# Reshaping a minibinder's interface with ribosomal protein bL9

The target was large ribosomal subunit protein bL9 from Pseudomonadota.

Target sequence: MQIILLERIEKLGTIGDEVTVKDGYARNYLLPNKKALRANDANRKIFEANRARIEAENAARREEAQSEASNVDGKEVVLIRAASNAGHLYGSVSVRDITDGLVAQGCKVSKAMIVLERPIKTIGVFDVRVALHPEVAVTVKANVARSPDEAELQSKGVNVIDAMFETETGGFTEAYDPNAEPGEIPADLLEEGTAEAEA

Starting binder sequence: SEYADEMADKMMEDLTPEEIEAPYNEWHNKLSGRADELFTVNSSPAEFAEYFEIVAEMDMLHFQREQWMDAYEAAQEANQ

A model of the two together, with the target as the first chain:
């Protein structure tokens, strides 16, 4: 199928290029999503009548997304939540919480732009992807902490979970809690050693 | 977008591909139809402004649907 591109597409061409693509690609993606027109005389007239405006709008939209990406990239949202000593939140952090925090800092973002497959359920600093445009994405940090002082420490890379709940080898025993389920955060952070340490 | 708002209260474990696609198709059809009305040889500056806003929303709608479908496929692989 021959089409007229309405935007730059990698490996196909730029705005106004007439290219041939597989019919399925055009019918299932390019045409329904307004990324191209069928290459016919009526559509050539529509495109040429509006070429300058189409080019200007594509450039302006990409420029705006890139400019906003510079503003958003690397931003940190501090979220103070109640959590256990092992770092489990009594609730969770959602896309809405992150969005609200970014907007409060003057970021022009919406819930739709935040890529978070599951609510955050533990304290920590999490990398969260923000898709300002399908081709323009940045990373922000969700700093989930039990207090503002704890958030400050986490921003500096300090592990704020009690060392007794941490399973790292920095001088502690490497034994896991045998009753903890695999993949649970508390399993790796609950306690060192074994039940005999208590006796 | 209105698709993101509609999907925001849903749980991935409760969805089928059809339940992901049906709201997407509904919103996509509304946006596509309005976009077609606005993209002519005689479109005013205001009509073009609306057209490009709709196209931007359609881009994000497509991206959001892909995110949901990817998560569904990942969950299916974990359950196999």
């Amino acid at each position: 199928m021959q089409i007229i591109l309405l935007e730059r597409i990698e490996k196909l061409g730029t705005i106004g290029d007439e290219v041939t693509v597989k019919d399925g690609y055009a019918r299932n993606y390019l045409l329904p999503n307004k990324k191209a027109l069928r290459a016919n005389d009526a559509n050539r007239k529509i495109f040429e009548a509006n070429r300058a405006r189409i080019e200007a709008e594509n450039a302006a939209r990409r420029e705006e997304a890139q400019s906003e990406a510079s503003n958003v990239d690397g931003k940190e949202v501090v979220l103070i939540r109640a959590a256990s000593n092992a770092g489990h939140l009594y609730g969770s952090v959602s896309v809405r919480d992150i969005t609200d925090g970014l907007v409060a800092q003057g970021c022009k973002v919406s819930k739709a732009m935040i890529v978070l497959e599951r609510p955050i359920k533990t304290i920590g600093v999490f990398d969260v992807r923000v898709a300002l445009h399908p081709e323009v994405a940045v990373t922000v940090k969700a700093n989930v902490a039990r207090s503002p002082d704890e958030a400050e420490l986490q921003s500096k890379g300090v592990n704020v979970i009690d060392a007794m709940f941490e399973t790292e080898t920095g001088g502690f025993t490497e034994a896991y809690d045998p009753n903890a389920e695999p993949g649970e955060i508390p399993a790796d952070l609950l306690e060192e050693g074994t039940a005999e340490a208590e006796a | 977008s209105e698709y993101a708002d509609e999907m925001a209260d849903k749980m991935m474990e409760d969805l089928t591909p059809e339940e992901i696609e049906a709201p997407y198709n509904e919103w996509h059809n509304k946006l596509s139809g309005r976009a077609d009305e606005l993209f002519t040889v005689n479109s005013s500056p205001a009509e073009f402004a609306e057209y490009f806003e709709i196209v931007a929303e359609m881009d994000m709608l497509h991206f959001q649907r892909e995110q949901w479908m990817d998560a569904y496929e990942a969950a299916q692989e974990a359950n196999q």

All structures and binding effects here were computed rather than measured, and may be mistaken.

## Acidic residues facing target K111 and R118

The D5E/A75E variant of the binder was predicted to keep about the same affinity. In helix 1, E5 retained the salt bridge that D5 had made with target K111 and also packed against that lysine. In helix 3, A75 had lacked a steady partner, whereas E75 formed a salt bridge with target R118. The added contacts brought no clear benefit, so the starting design remained the running best.

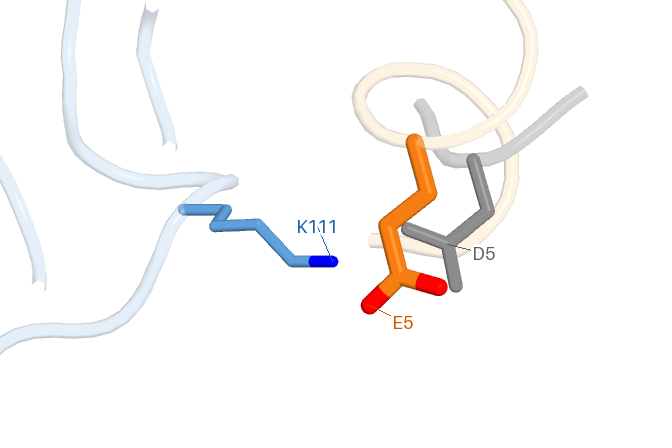
D5E beside target K111, with the old side chain in gray, the new one in orange and the target residue in blue. These views use one predicted model apiece and draw its polar contacts as dashes; a bond that most other predictions lack is treated as absent in the text.

## The loop at F39 and the face of helix 3

For the S32W/F39V/D59F variant, predicted affinity declined sharply. Binder S32 had hydrogen-bonded to target K34, F39 had rested against target L37, I46 and I54, and D59 had formed a salt bridge with target K35. The variant could not be placed reliably on the target. Lost polar pairings and a smaller hydrophobic side chain were both plausible causes, and the mutations were dropped.

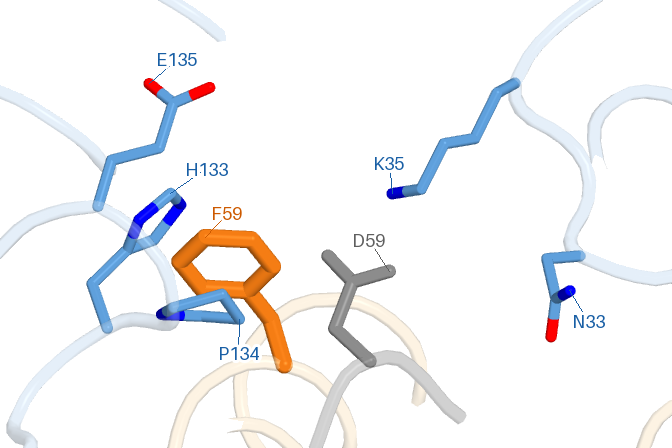
D59F near target N33, K35 and P134, with the variant laid onto the earlier design's pose.

The A35V/D59S variant's modelled affinity was far lower than that of the running best, which stayed in place. Binder A35 had only grazed target K34. D59 had sat near the like charge of target E7, but had also paired with K35 and touched P134. Losing that pairing may have outweighed any relief from repulsion, though valine could also have crowded its site. No dependable bound structure emerged to settle the question.

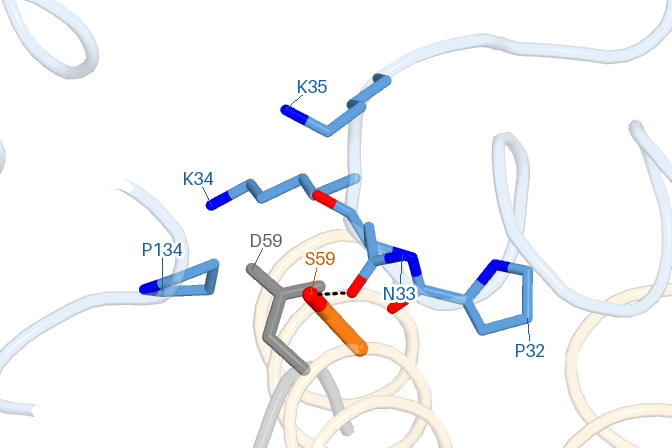
D59S near target K34, K35 and P134.

The F39G/A56R variant was predicted to lose a great deal of affinity and was discarded. Glycine removed the ring that had covered target L37, I46 and I54, and probably loosened the binder's loop. Arginine replaced an alanine lying against target R61. With the variant's placement uncertain, neither mutation could be blamed alone.

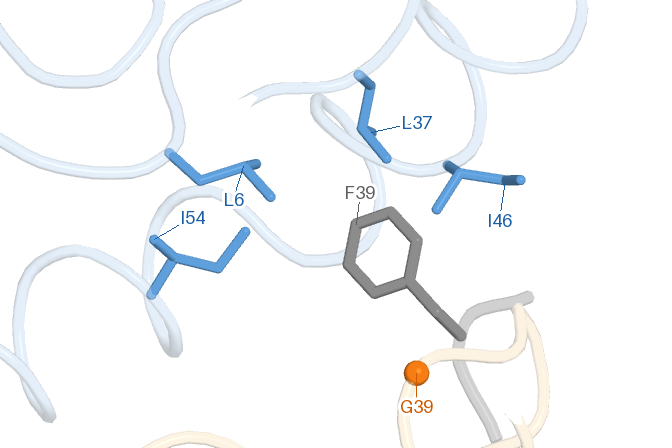
F39G with target L6, L37, I46 and I54.

For the F48Y variant, computed affinity declined. Binder F48, in helix 3, had packed against target N50 and R53, while the tyrosine variant had no trustworthy binding position. Tyrosine adds only a hydroxyl, so the site may have lacked the room or a hydrogen-bond partner for it. F48 was kept.

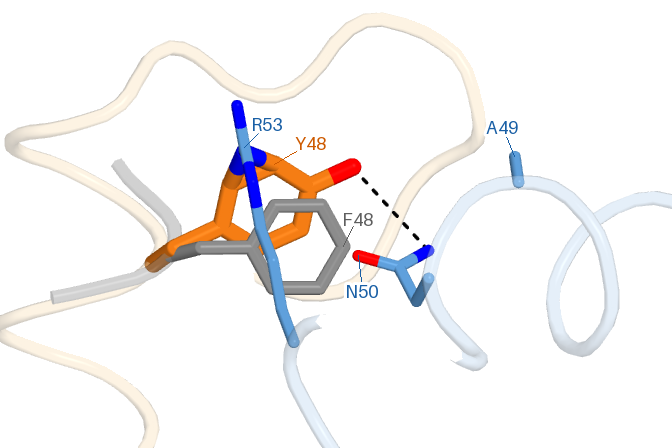
F48Y beside target A49, N50 and R53.

Compared with the running best, the A56K variant had a far higher predicted affinity. Like the alanine before it, K56 packed against target R61. Elsewhere, binder F39 gained contact with target N50 and binder F48 with target E57, while binder F52 exchanged target I54 for N58.

Lysine beside arginine might seem unfavorable, but both have hydrocarbon stems that can touch while their charges point apart. Such packing, along with the resettled aromatic residues, may explain the gain. It also hinted that F39G had been the larger problem when paired with the similar A56R. The A56K variant became the running best.

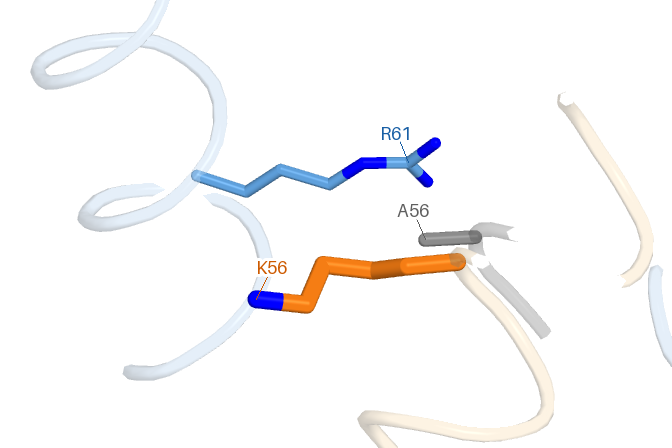
A56K next to target R61.

## Around target P32, E117 and I46

The H28F/A71R variant gained predicted affinity. In helix 2, H28 had touched target P32 and hydrogen-bonded to N33; F28 packed against both, offering the proline a nonpolar ring. In helix 3, R71 lay against the acidic target E117, which alanine had scarcely reached. Binder D5 also gained hydrogen bonds to the target backbone at K111 and A112, although binder A35, D59 and Q67 lost some packing. The two mutations' shares could not be separated, and both were carried forward.

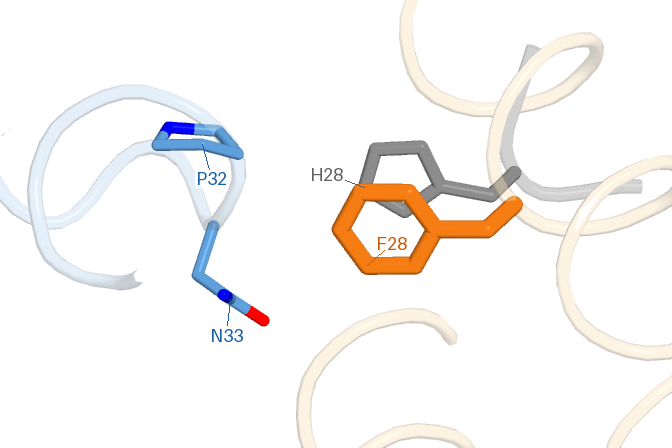
H28F beside target P32 and N33.

For the F39N/D59S/H62W variant, modelled affinity fell steeply. In the running best, F39 contacted target L6, L37, I46, N50 and I54, D59 paired with target K35 and R61, and H62 lay against target Y29 and N33. The new contacts could not be established. Asparagine would poorly match a mostly hydrophobic patch, serine cannot form salt bridges, and tryptophan needs more space, so any of them could have contributed. None was kept.

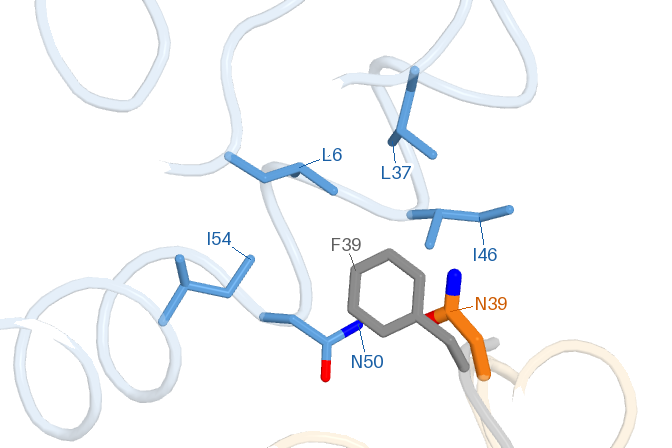
F39N among target L6, L37, I46, N50 and I54, with the variant laid onto the earlier design's pose.

The A8G/V41D/M60G variant's expected affinity was far below that of the running best. Binder A8 had packed against target K111, V41 against target K45 and I46, and M60 against target M113. Glycines remove packing surface and tend to destabilize helices, while aspartate would bring a charge close to an isoleucine. These remained possibilities, since no reliable complex was obtained, and the variant was set aside.

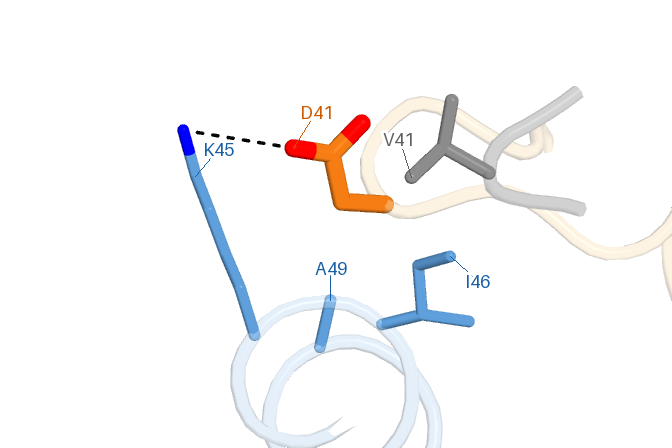
V41D near target K45, I46 and A49.

The F39R/R71L variant lost much of its predicted affinity and was also rejected. It put a charge where binder F39 had met the hydrophobic patch around target L37, and removed the arginine lying against target E117. Its position on the target was unresolved. Every replacement of F39 had accompanied a large predicted loss, suggesting that the ring mattered, although it was never changed alone.

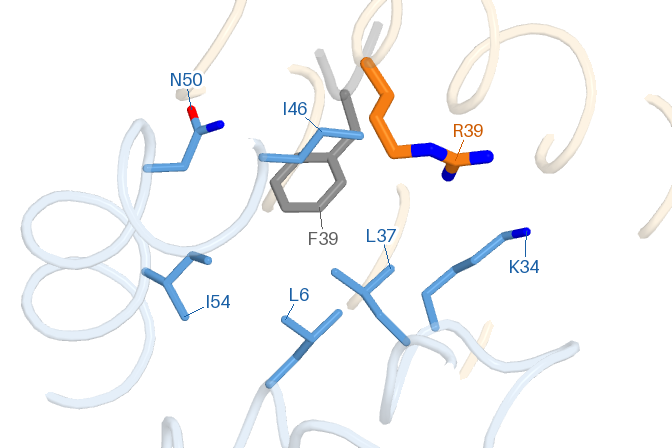
F39R near target L6, L37, I46 and I54, with the variant laid onto the earlier design's pose.

## Helix 1 and the region around target R53

For the D5E/P45D/A75E variant, computed affinity improved. P45, early in helix 3, had only brushed target R53, whereas D45 formed a salt bridge with it. E75 again paired with target R118. E5 kept the packing and backbone hydrogen bond to target K111, and traded a hydrogen bond to target A112 for one to S110.

Because D5E/A75E had made little difference earlier, P45D was a tempting explanation. The rest of the binder had changed since then, however, so the comparison did not isolate it. All three mutations entered the running best.

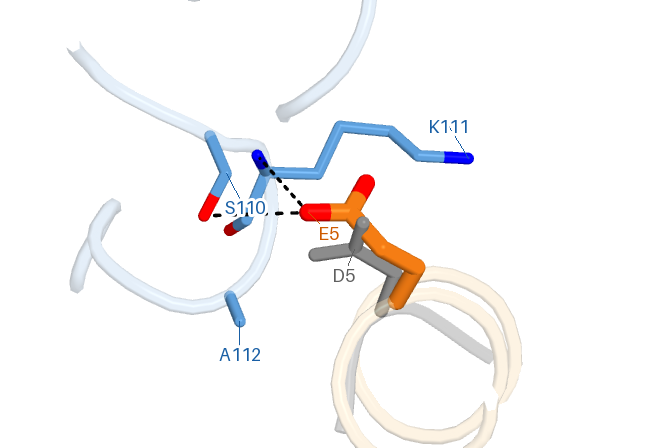
D5E beside target S110, K111 and A112.

The E5K/F52N/Q64E variant's predicted affinity was far lower than that of the new running best. K5 lost the glutamate's hold on target S110 and K111. Binder F52 had spanned target E57, N58 and R61, but the smaller N52 reached only E57. E64 packed against target A112, which glutamine had hardly touched. Binder D9 also lost its salt bridge to target K111, and M12 its contacts with target S94 and V95. The damage appeared to be spread across the interface, and the variant was dropped.

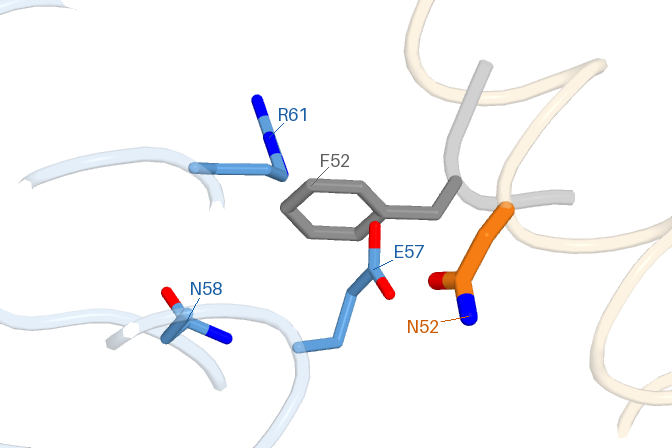
F52N with target E57, N58 and R61.

The M12R/Q64H/N79K variant was predicted to lose affinity and was not retained. Binder M12 had nestled among target S94, V95, L116, R118 and P119, whereas R12 touched only P119, perhaps because a positive charge suited this partly hydrophobic, partly basic site poorly. H64 gained a hydrogen bond to the backbone of target A112, and position 79 had no steady contact before or after. Binder D9 also lost its salt bridges to target R96 and K111.

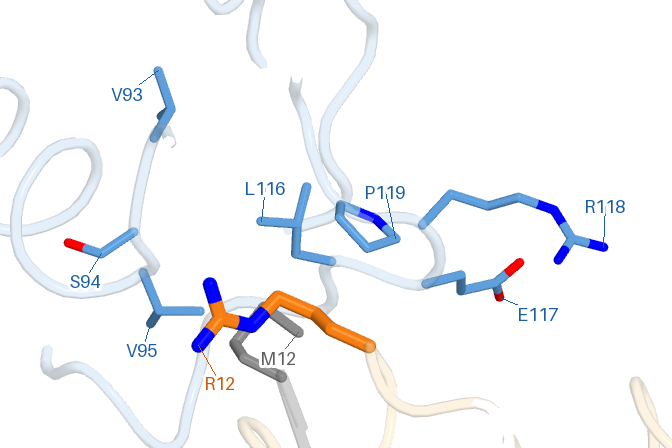
M12R among target S94, V95, L116, R118 and P119.

For the variant carrying E5K alone, modelled affinity declined. The hydrogen bonds to target S110 and K111 disappeared, plausibly because the two lysines repelled each other, and the binder shifted. Its D9 parted from target R96 and K111, while its D70 picked up K111. The predicted loss was smaller than for E5K/F52N/Q64E, suggesting that F52N, Q64E or both had added harm there. E5 stayed.

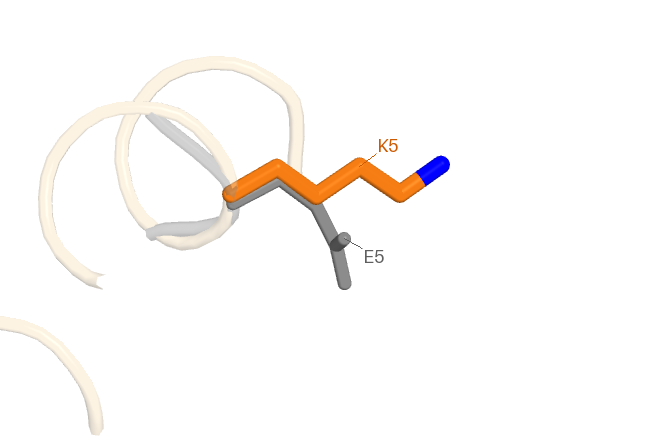
E5K, with the old binder laid onto the new pose and no target residue close enough to draw.

The V41M/Q67W variant's computed affinity was far lower than that of the running best. In the loop, M41 kept valine's contacts with target K45 and I46 and added A49. In helix 3, Q67 had skimmed target V115, while W67 found no steady partner. These local changes did not readily explain the result, but in helix 1, D9 lost its salt bridges to target R96 and K111, and M12 lost contact with target S94. Neither mutation was kept.

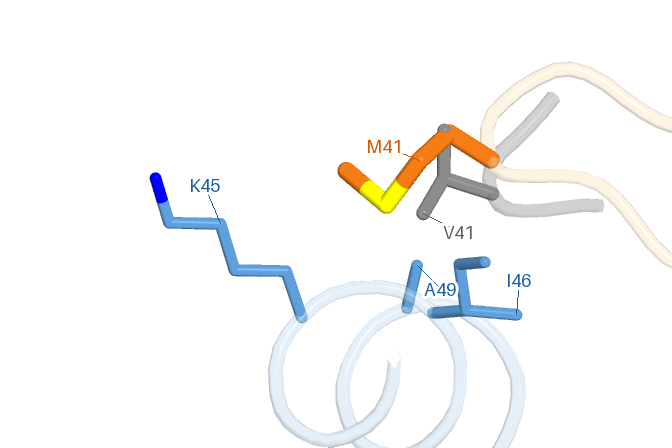
V41M beside target K45, I46 and A49, with the old binder laid onto the new pose.

## The whole interface

The best design overall carried D5E, H28F, P45D, A56K, A71R and A75E. It was predicted to bind far better than the start, with a confidently modelled interface.

Final binder sequence: SEYAEEMADKMMEDLTPEEIEAPYNEWFNKLSGRADELFTVNSSDAEFAEYFEIVKEMDMLHFQREQWMDRYEAEQEANQ

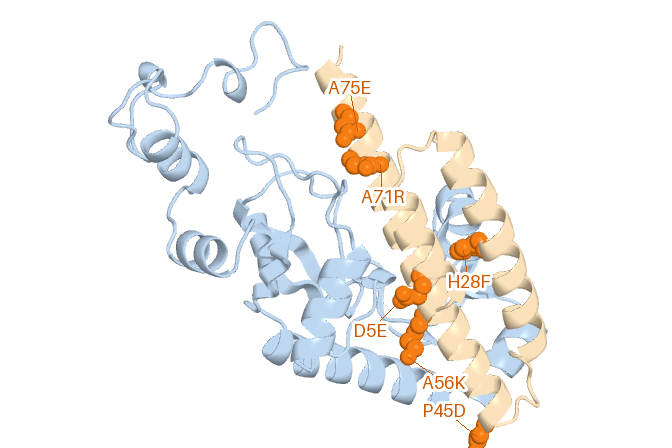
The final complex, with the target in pale blue, the binder in pale orange and side chains that differ from the start as orange spheres.

The predictions favored a binder with nonpolar side chains at its main packing sites: F39 on the patch around target L37 and I46, F48 and F52 along the target helix from N50 to R61, and M12 near target V95 and L116. Lysine at binder position 56, against target R61, was the only substitution that helped on its own. F28 against target P32 and R71 against target E117 were favored as a pair.

Around that packing, the predictions favored acidic binder residues facing basic target ones: E5 and D9 near K111, D36 at K34, D45 at R53, D59 at K35 and R61, and E75 at R118. They disfavored lysine at binder position 5 and tyrosine at 48. Less directly, through combined mutations, they argued against replacing the binder's F39, V41 or D59, shrinking its F52, charging its M12 or putting glycine into its contacting helices.